# Reshaping a nanobody against L-rhamnose mutarotase

The surface this nanobody covers on L-rhamnose mutarotase, from the Terrabacteria group, is mostly helical, with contributions from strands and loops. It mixes aromatic and aliphatic side chains with several acidic ones.

Target: MERACFTFEIYPDKADEYKQRHDEIWPELVEAIEDAGLKNYSLFRRENQVTAYVECHPDIATAFDKIGATEVNERWSKWFEDVILSLVDDNGDLYWADEVWHLD

Starting nanobody: EVQLVESGGGLVQPGGSLRLSCAASGFIFKFSMMSWVRQAPGKGLEWVATIGMSGSLKYYVDSVKGRFTISRDNAKKSLYLQMNSLRAEDTAVYYCARNKYAFFLGFGPHYFAHRGQGTLVTVSS

The predicted pose of the binder on its target:
Amino acid sequence: MERACFTFEIYPDKADEYKQRHDEIWPELVEAIEDAGLKNYSLFRRENQVTAYVECHPDIATAFDKIGATEVNERWSKWFEDVILSLVDDNGDLYWADEVWHLD
Amino acid sequence: EVQLVESGGGLVQPGGSLRLSCAASGFIFKFSMMSWVRQAPGKGLEWVATIGMSGSLKYYVDSVKGRFTISRDNAKKSLYLQMNSLRAEDTAVYYCARNKYAFFLGFGPHYFAHRGQGTLVTVSS
């Protein structure tokens, strides 16, 4: 299991919309998330910055490959194009956060 | 600075083999899906193959299945395409491409974020 943490920005006036769309998450996407080995998925927002935390089974690469290959994730990602302001840095990488400490 | 540098192209006879390489730098290679795309003379860009971050998930266009093998070495930040049983229709400039981040919840569909300058493969008798 690997813990993934990264941040991105949404449009400042889209915070309520961001939450509402997740509250109404498609059941097909929930199944795809579970099948990919993603557990304990949380989204935290401060102002227009979102921090994502998720636990990847067996690891980040395998879980992300699985969810990234699904048609439902593609539809979900396109659905959010009008909400996401900035997903990646100038190099096209997610804004990964390093794990610096952990307590079970 | 993102860089993708292809090598290994050349002139081969039909039925021959080539191995293409792509050296990557300036981004987190191990957390990137990678692809080969090609452009035949006077034609549009055609997707050839994609490999997942782990190297376990591999996808191919039907016309190359069983003949081409995509692989990667995350430690060397390198992408490969082994091309066997080459045909005249495989003649093209081959590009190493980094898939745009296709991530669950909150980002866009799979497209290519970066592409190299290409390496020419010519298959002729």
């Amino acid at each position: 299991m690997e813990r993934a943490c990264f941040t991105f920005e949404i449009y400042p006036d889209k915070a309520d919309e961001y939450k509402q769309r997740h509250d109404e998450i498609w059941p097909e996407l929930v199944e795809a998330i579970e099948d990919a080995g993603l557990k304990n998925y949380s989204l935290f927002r401060r102002e227009n910055q979102v921090t994502a935390y998720v636990e990847c089974h067996p690891d980040i690469a395998t879980a992300f490959d699985k969810i990234g290959a699904t048609e439902v994730n593609e539809r979900w990602s396109k659905w959010f194009e009008d909400v996401i302001l900035s997903l990646v840095d100038d190099n096209g990488d997610l804004y990964w956060a390093d794990e610096v400490w952990h307590l079970d | 600075e993102v860089q993708l540098v292809e090598s290994g192209g050349g002139l081969v006879q039909p039925g021959g083999s080539l191995r293409l390489s792509c050296a990557a730098s300036g981004f987190i290679f191990k957390f990137s899906m990678m692809s080969w795309v090609r452009q035949a003379p006077g034609k549009g860009l055609e997707w050839v193959a994609t490999i997942g971050m782990s190297g376990s998930l591999k996808y191919y266009v039907d016309s190359v299945k069983g003949r081409f093998t995509i692989s990667r070495d995350n430690a060397k930040k390198s992408l490969y395409l082994q091309m066997n049983s080459l045909r005249a229709e495989d003649t093209a400039v081959y590009y190493c491409a980094r898939n745009k981040y296709a991530f669950f919840l909150g980002f866009g569909p799979h497209y290519f974020a970066h592409r190299g300058q290409g390496t020419l493969v010519t298959v002729s008798s």

All structures are computer models, and all binding effects are predicted from them, not measured. Each round is compared with the parent sequence, the best design so far. Numbering is sequential along each chain, and residues belong to the nanobody unless marked as the target's.

## Round 1: tyrosine in place of Phe31 and Phe103, arginine in place of Gly108

Once these swaps are made, the predicted interaction is strengthened, and all three are kept. In CDR3, Phe103 offers only a backbone hydrogen bond, whereas Tyr103 nestles among aromatics and hydrogen-bonds to target Tyr18 and His22. Arg108 adds salt bridges to target Glu74 and Glu81. Either could explain the gain, while CDR1's Tyr31 loses touch with target Ile60.

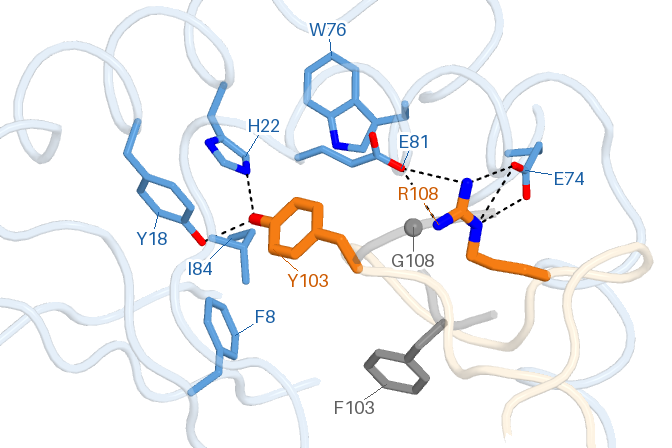
Tyrosine in place of Phe103 and arginine in place of Gly108 (old gray, new orange), with target Tyr18, His22, Glu74 and Glu81 (blue). Only one of the repeated predictions is pictured each time, with dashes for its possible hydrogen bonds; the description keeps to bonds found in a majority of the models.

## Round 2: phenylalanine in place of Leu105, alanine in place of Gly106, isoleucine in place of Phe107

Consequence of these CDR3 swaps: stronger predicted binding, and a new parent sequence. Phe105 keeps leucine's hydrophobic partners and adds target Ile67, though a backbone hydrogen bond goes. Ile107 settles against target Gly68, which Phe107 only grazes. A closer nonpolar fit seems likely.

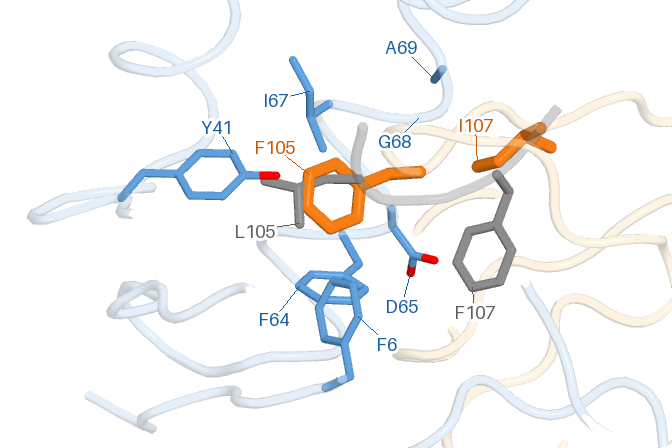
Phenylalanine in place of Leu105 and isoleucine in place of Phe107, with target Phe6, Phe64, Ile67 and Gly68.

## Round 3: phenylalanine in place of Leu57, tyrosine in place of Arg98, threonine in place of Tyr101

In this variant, modelled recognition is far poorer than in the parent sequence. CDR2's Phe57 adds a contact, but CDR3 loses arginine's salt bridge to target Asp93 and hydrogen bond to target Gly92. Thr101 also lets go of target Val88 and Leu94, so both charge pairing and packing probably suffer.

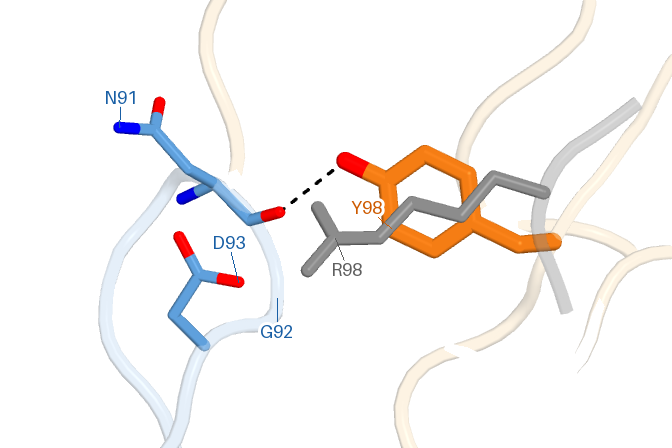
Tyrosine in place of Arg98, with target Asn91, Gly92 and Asp93.

## Round 4: alanine in place of Ser54, valine in place of Tyr101, histidine in place of Ala102

With these swaps made, the computed interaction is strengthened, and they carry forward. Valine retains tyrosine's contacts with target Val88 and Leu94, suggesting a small hydrophobe suffices. CDR2's Ala54 trades a side-chain hydrogen bond for contact with target Thr62, and His102 stays peripheral. The contacts don't clearly explain the gain.

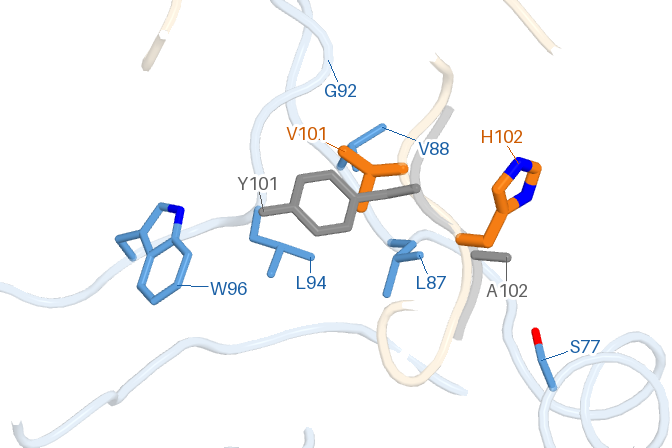
Valine in place of Tyr101 and histidine in place of Ala102, with target Leu87, Val88 and Leu94.

## Round 5: histidine in place of Met53, tyrosine in place of Leu57, isoleucine in place of Tyr103

The predicted consequence is weakened binding. Ile103 loses target Phe8 and cannot hydrogen-bond to target Tyr18. In CDR2, His53 gives up target Phe64 for a hydrogen bond to target Asp65, and Tyr57's extra contacts apparently fail to compensate.

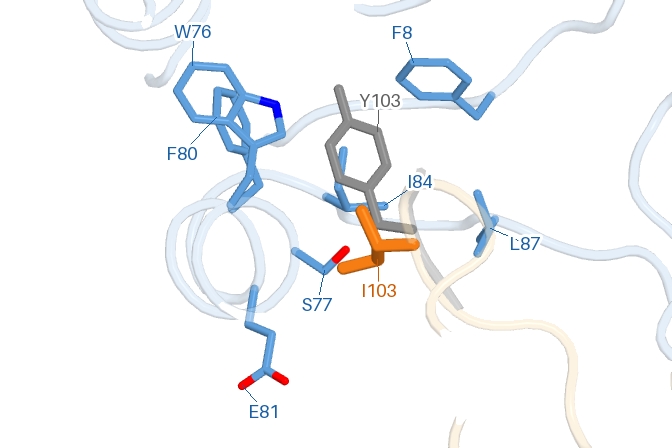
Isoleucine in place of Tyr103, with target Phe8, Phe80 and Ile84.

## Round 6: aspartate in place of Ile28 and Tyr31, methionine in place of Lys30

In this CDR1 variant, predicted recognition is much poorer. Asp28 loses target Trp96, Asp31 loses target Ile60, and Met30 finds no lasting partner. Putting carboxylates beside nonpolar surface and target Asp93 is probably costly.

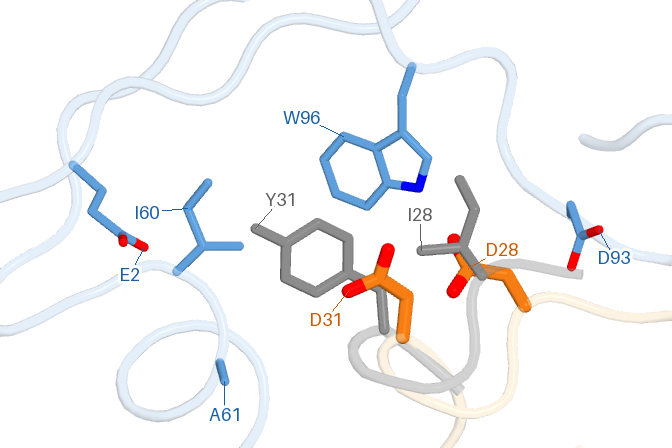
Aspartate in place of Ile28 and Tyr31, with target Ile60, Asp93 and Trp96.

## Round 7: phenylalanine in place of Tyr31, methionine in place of Gly52

Once both swaps are made, the modelled interaction is roughly preserved, and the parent sequence stays. Either ring at 31 rests against target Ile60 and Trp96, so the hydroxyl looks dispensable. CDR2's Met52 reaches target Asp65 without evident benefit.

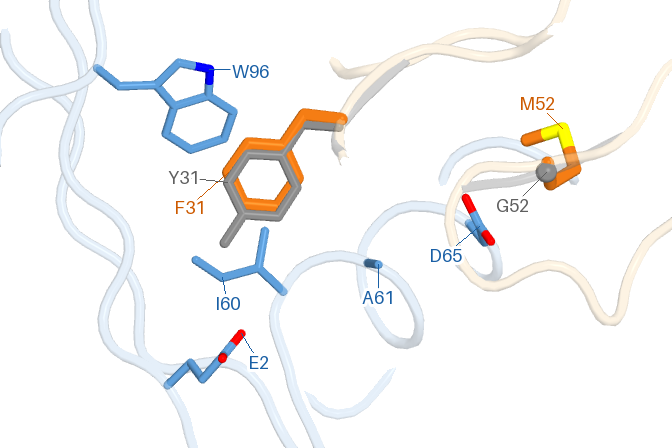
Phenylalanine in place of Tyr31 and methionine in place of Gly52, with target Ile60, Asp65 and Trp96.

## Round 8: lysine in place of Tyr31, leucine in place of Phe105, glutamine in place of His114

Consequence of this trio: weaker expected binding. Lys31 loses target Ile60, and Leu105 exchanges target Phe6 for target Ile67. Removing two aromatic rings may outweigh the new hydrogen bond from CDR3's Gln114 to the backbone of target Asn91.

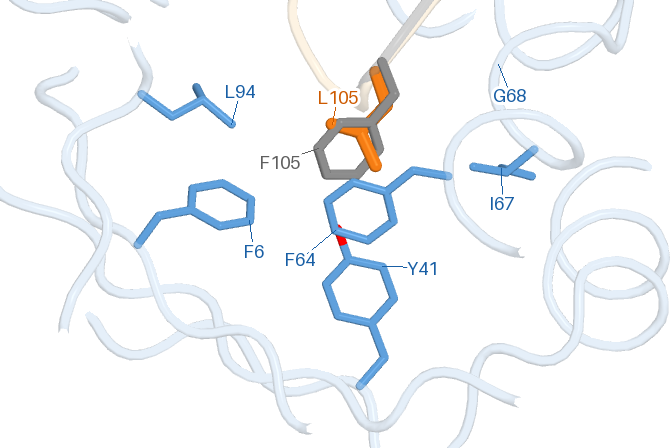
Leucine in place of Phe105, with target Phe6, Phe64 and Ile67.

## Round 9: asparagine in place of Phe27, serine in place of Gly52, isoleucine in place of Val101

Here computed recognition is far poorer, despite new hydrogen bonds from Ser52 to target Asp65 and from Ile101's backbone to target Gly92. Phe27 hardly meets the target, yet neighbouring Ile28 loses its backbone bond to target Asp93. Perhaps the ring supports CDR1's shape.

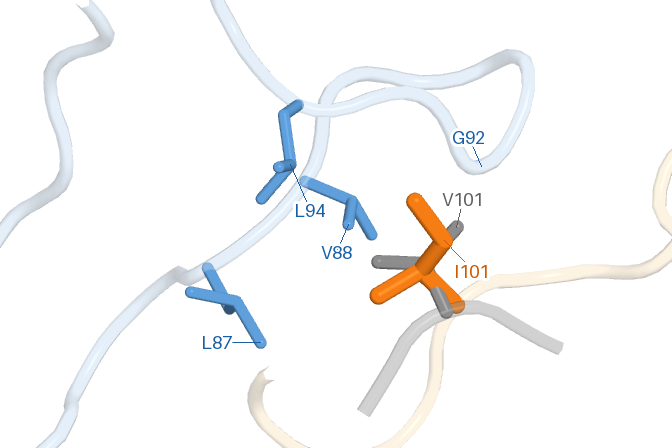
Isoleucine in place of Val101, with target Val88, Gly92 and Leu94.

## Round 10: asparagine in place of Phe27, arginine in place of Met53, glutamate in place of Arg108

With these swaps in, the predicted interaction is severely undermined. Arg53 gains a salt bridge to target Asp65, but Glu108 forfeits arginine's bridges and brings a like charge near target Glu74. Ile28's backbone bond vanishes again, so repulsion may be only part of the cost.

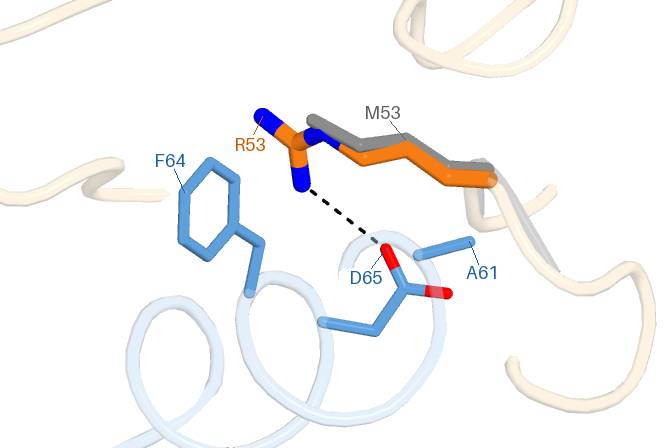
Arginine in place of Met53, with target Ala61, Phe64 and Asp65.

## Round 11: leucine in place of Ala54, phenylalanine in place of Tyr103, tyrosine in place of Phe105

The modelled consequence is greatly weakened binding. Phe103 cannot hydrogen-bond to target Tyr18, while Tyr105 leaves target Phe6 and Phe64, plausibly because a hydroxyl suits that greasy patch poorly. Leu54 also loses the backbone bond to target Asp65.

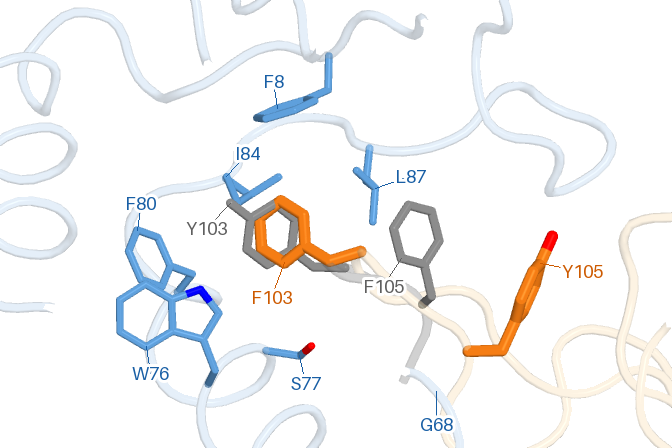
Phenylalanine in place of Tyr103 and tyrosine in place of Phe105, with target Phe8, Gly68 and Ile84.

## Round 12: threonine in place of Tyr103, histidine in place of Phe104, isoleucine in place of Phe105

In this CDR3 variant, expected recognition is poorer. All three positions lose their firm contacts, including those of Phe104 with target Leu29, Ile33, Tyr41 and Trp76. Smaller or more polar side chains apparently fill this hydrophobic region less well.

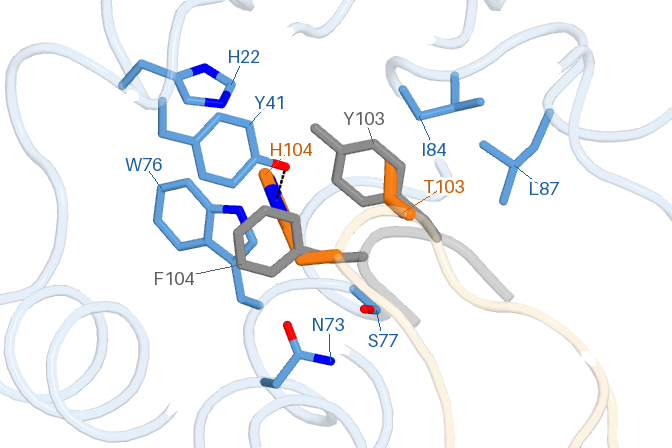
Threonine in place of Tyr103 and histidine in place of Phe104, with target Tyr41, Asn73 and Trp76.

## Round 13: arginine in place of Phe27, leucine in place of His114

Once this pair is swapped, the computed interaction is sharply undermined. Both positions only skim the target, before and after. Yet Ile28 loses its bond to target Asp93 and Arg98 releases target Gly92, suggesting an indirect effect on loop positioning.

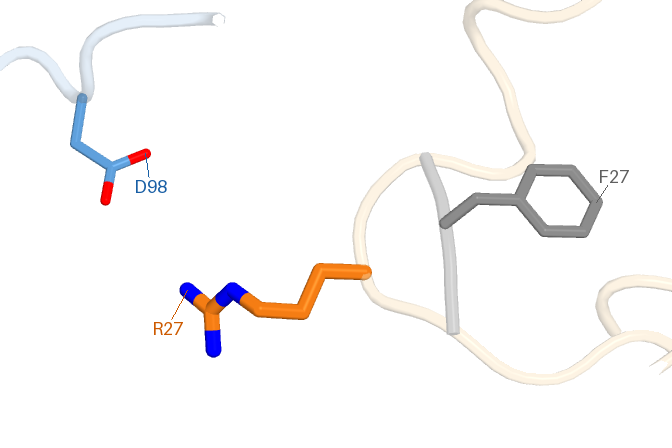
Arginine in place of Phe27, with target Asp98.

## Round 14: valine in place of Ile28, glycine in place of Tyr31, tyrosine in place of Phe104

Consequence of these swaps: weakened predicted binding. Val28 no longer reaches target Trp96, Gly31 abandons target Ile60 and Trp96, and Tyr104 loses target Leu29 and Ile33. Thinner hydrophobic packing is the likely common cause.

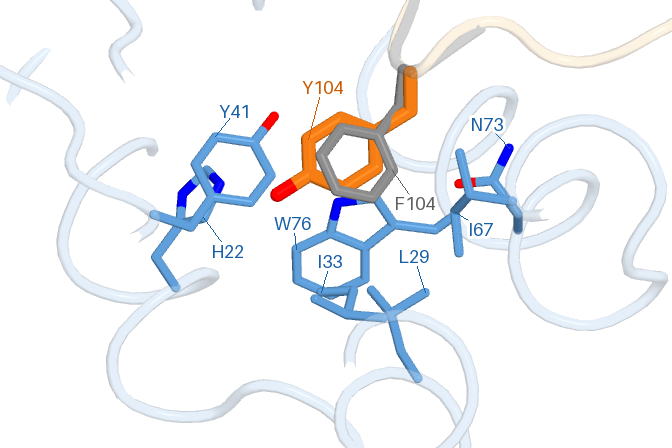
Tyrosine in place of Phe104, with target Leu29, Ile33 and Trp76.

## Round 15: isoleucine in place of Met33, aspartate in place of Tyr111

In this variant, modelled recognition improves on the parent sequence, and both swaps are kept. Position 33 in CDR1 still only brushes target Asp65, and 111 in CDR3 still lacks a steady partner. Tyr103 regains packing with target Tyr18 and its bond to target His22, so the benefit may be indirect.

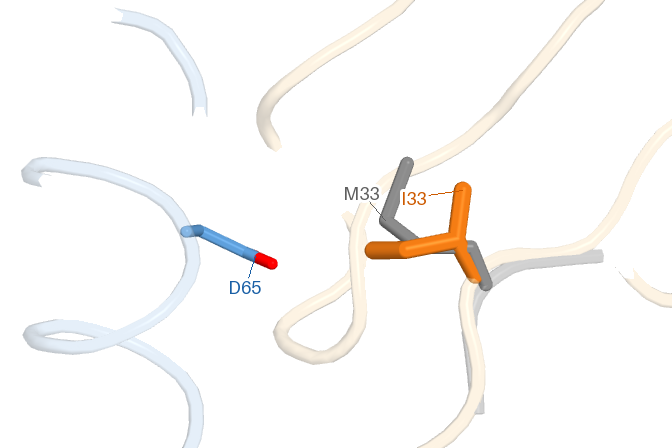
Isoleucine in place of Met33, with target Asp65.

## Round 16: serine in place of Phe27, glutamine in place of Ser32, tryptophan in place of Tyr103

After these swaps, the predicted interaction is undermined. Trp103 keeps some aromatic packing but loses the hydrogen bonds to target Tyr18 and His22. In CDR1, Gln32 bonds to target Asp93, which seemingly cannot offset those losses and the broken backbone bonds of Gly26 and Ile28.

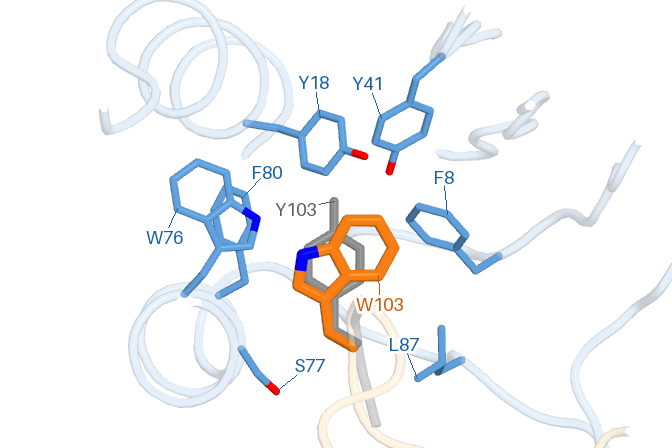
Tryptophan in place of Tyr103, with target Phe8, Tyr18 and Phe80.

## What this target wants from a binder

The best design combines rounds 1, 2, 4 and 15, and is predicted to bind far better than the start, with a confidently modelled interface.

Final nanobody: EVQLVESGGGLVQPGGSLRLSCAASGFIFKYSIMSWVRQAPGKGLEWVATIGMAGSLKYYVDSVKGRFTISRDNAKKSLYLQMNSLRAEDTAVYYCARNKVHYFFAIRPHDFAHRGQGTLVTVSS

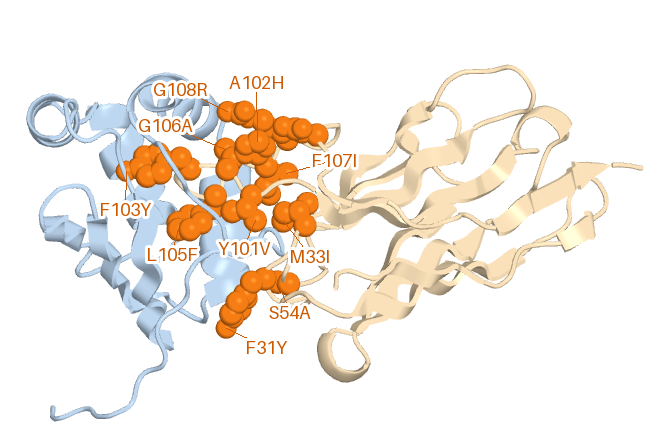
The final complex, target pale blue and nanobody pale orange, with changed side chains as orange spheres.

Because swaps always come in groups, individual preferences are inferences. The predictions favor an aromatic CDR3: tyrosine at 103 to bond with target Tyr18 and His22, and phenylalanines at 104 and 105 for nonpolar packing. Around these, they favor Arg98 facing target Asp93, Arg108 facing target Glu74 and Glu81, and compact hydrophobes at 101 and 107. Ile28 and an aromatic at 31 cover target Trp96, while Met53 and Ala54 hold the helix bearing target Asp65.

The predictions argue against acidic residues at 28, 31 or 108, added hydroxyls at 104 or 105, and replacing Phe27. That ring makes little direct contact, yet every variant lacking it fares worse.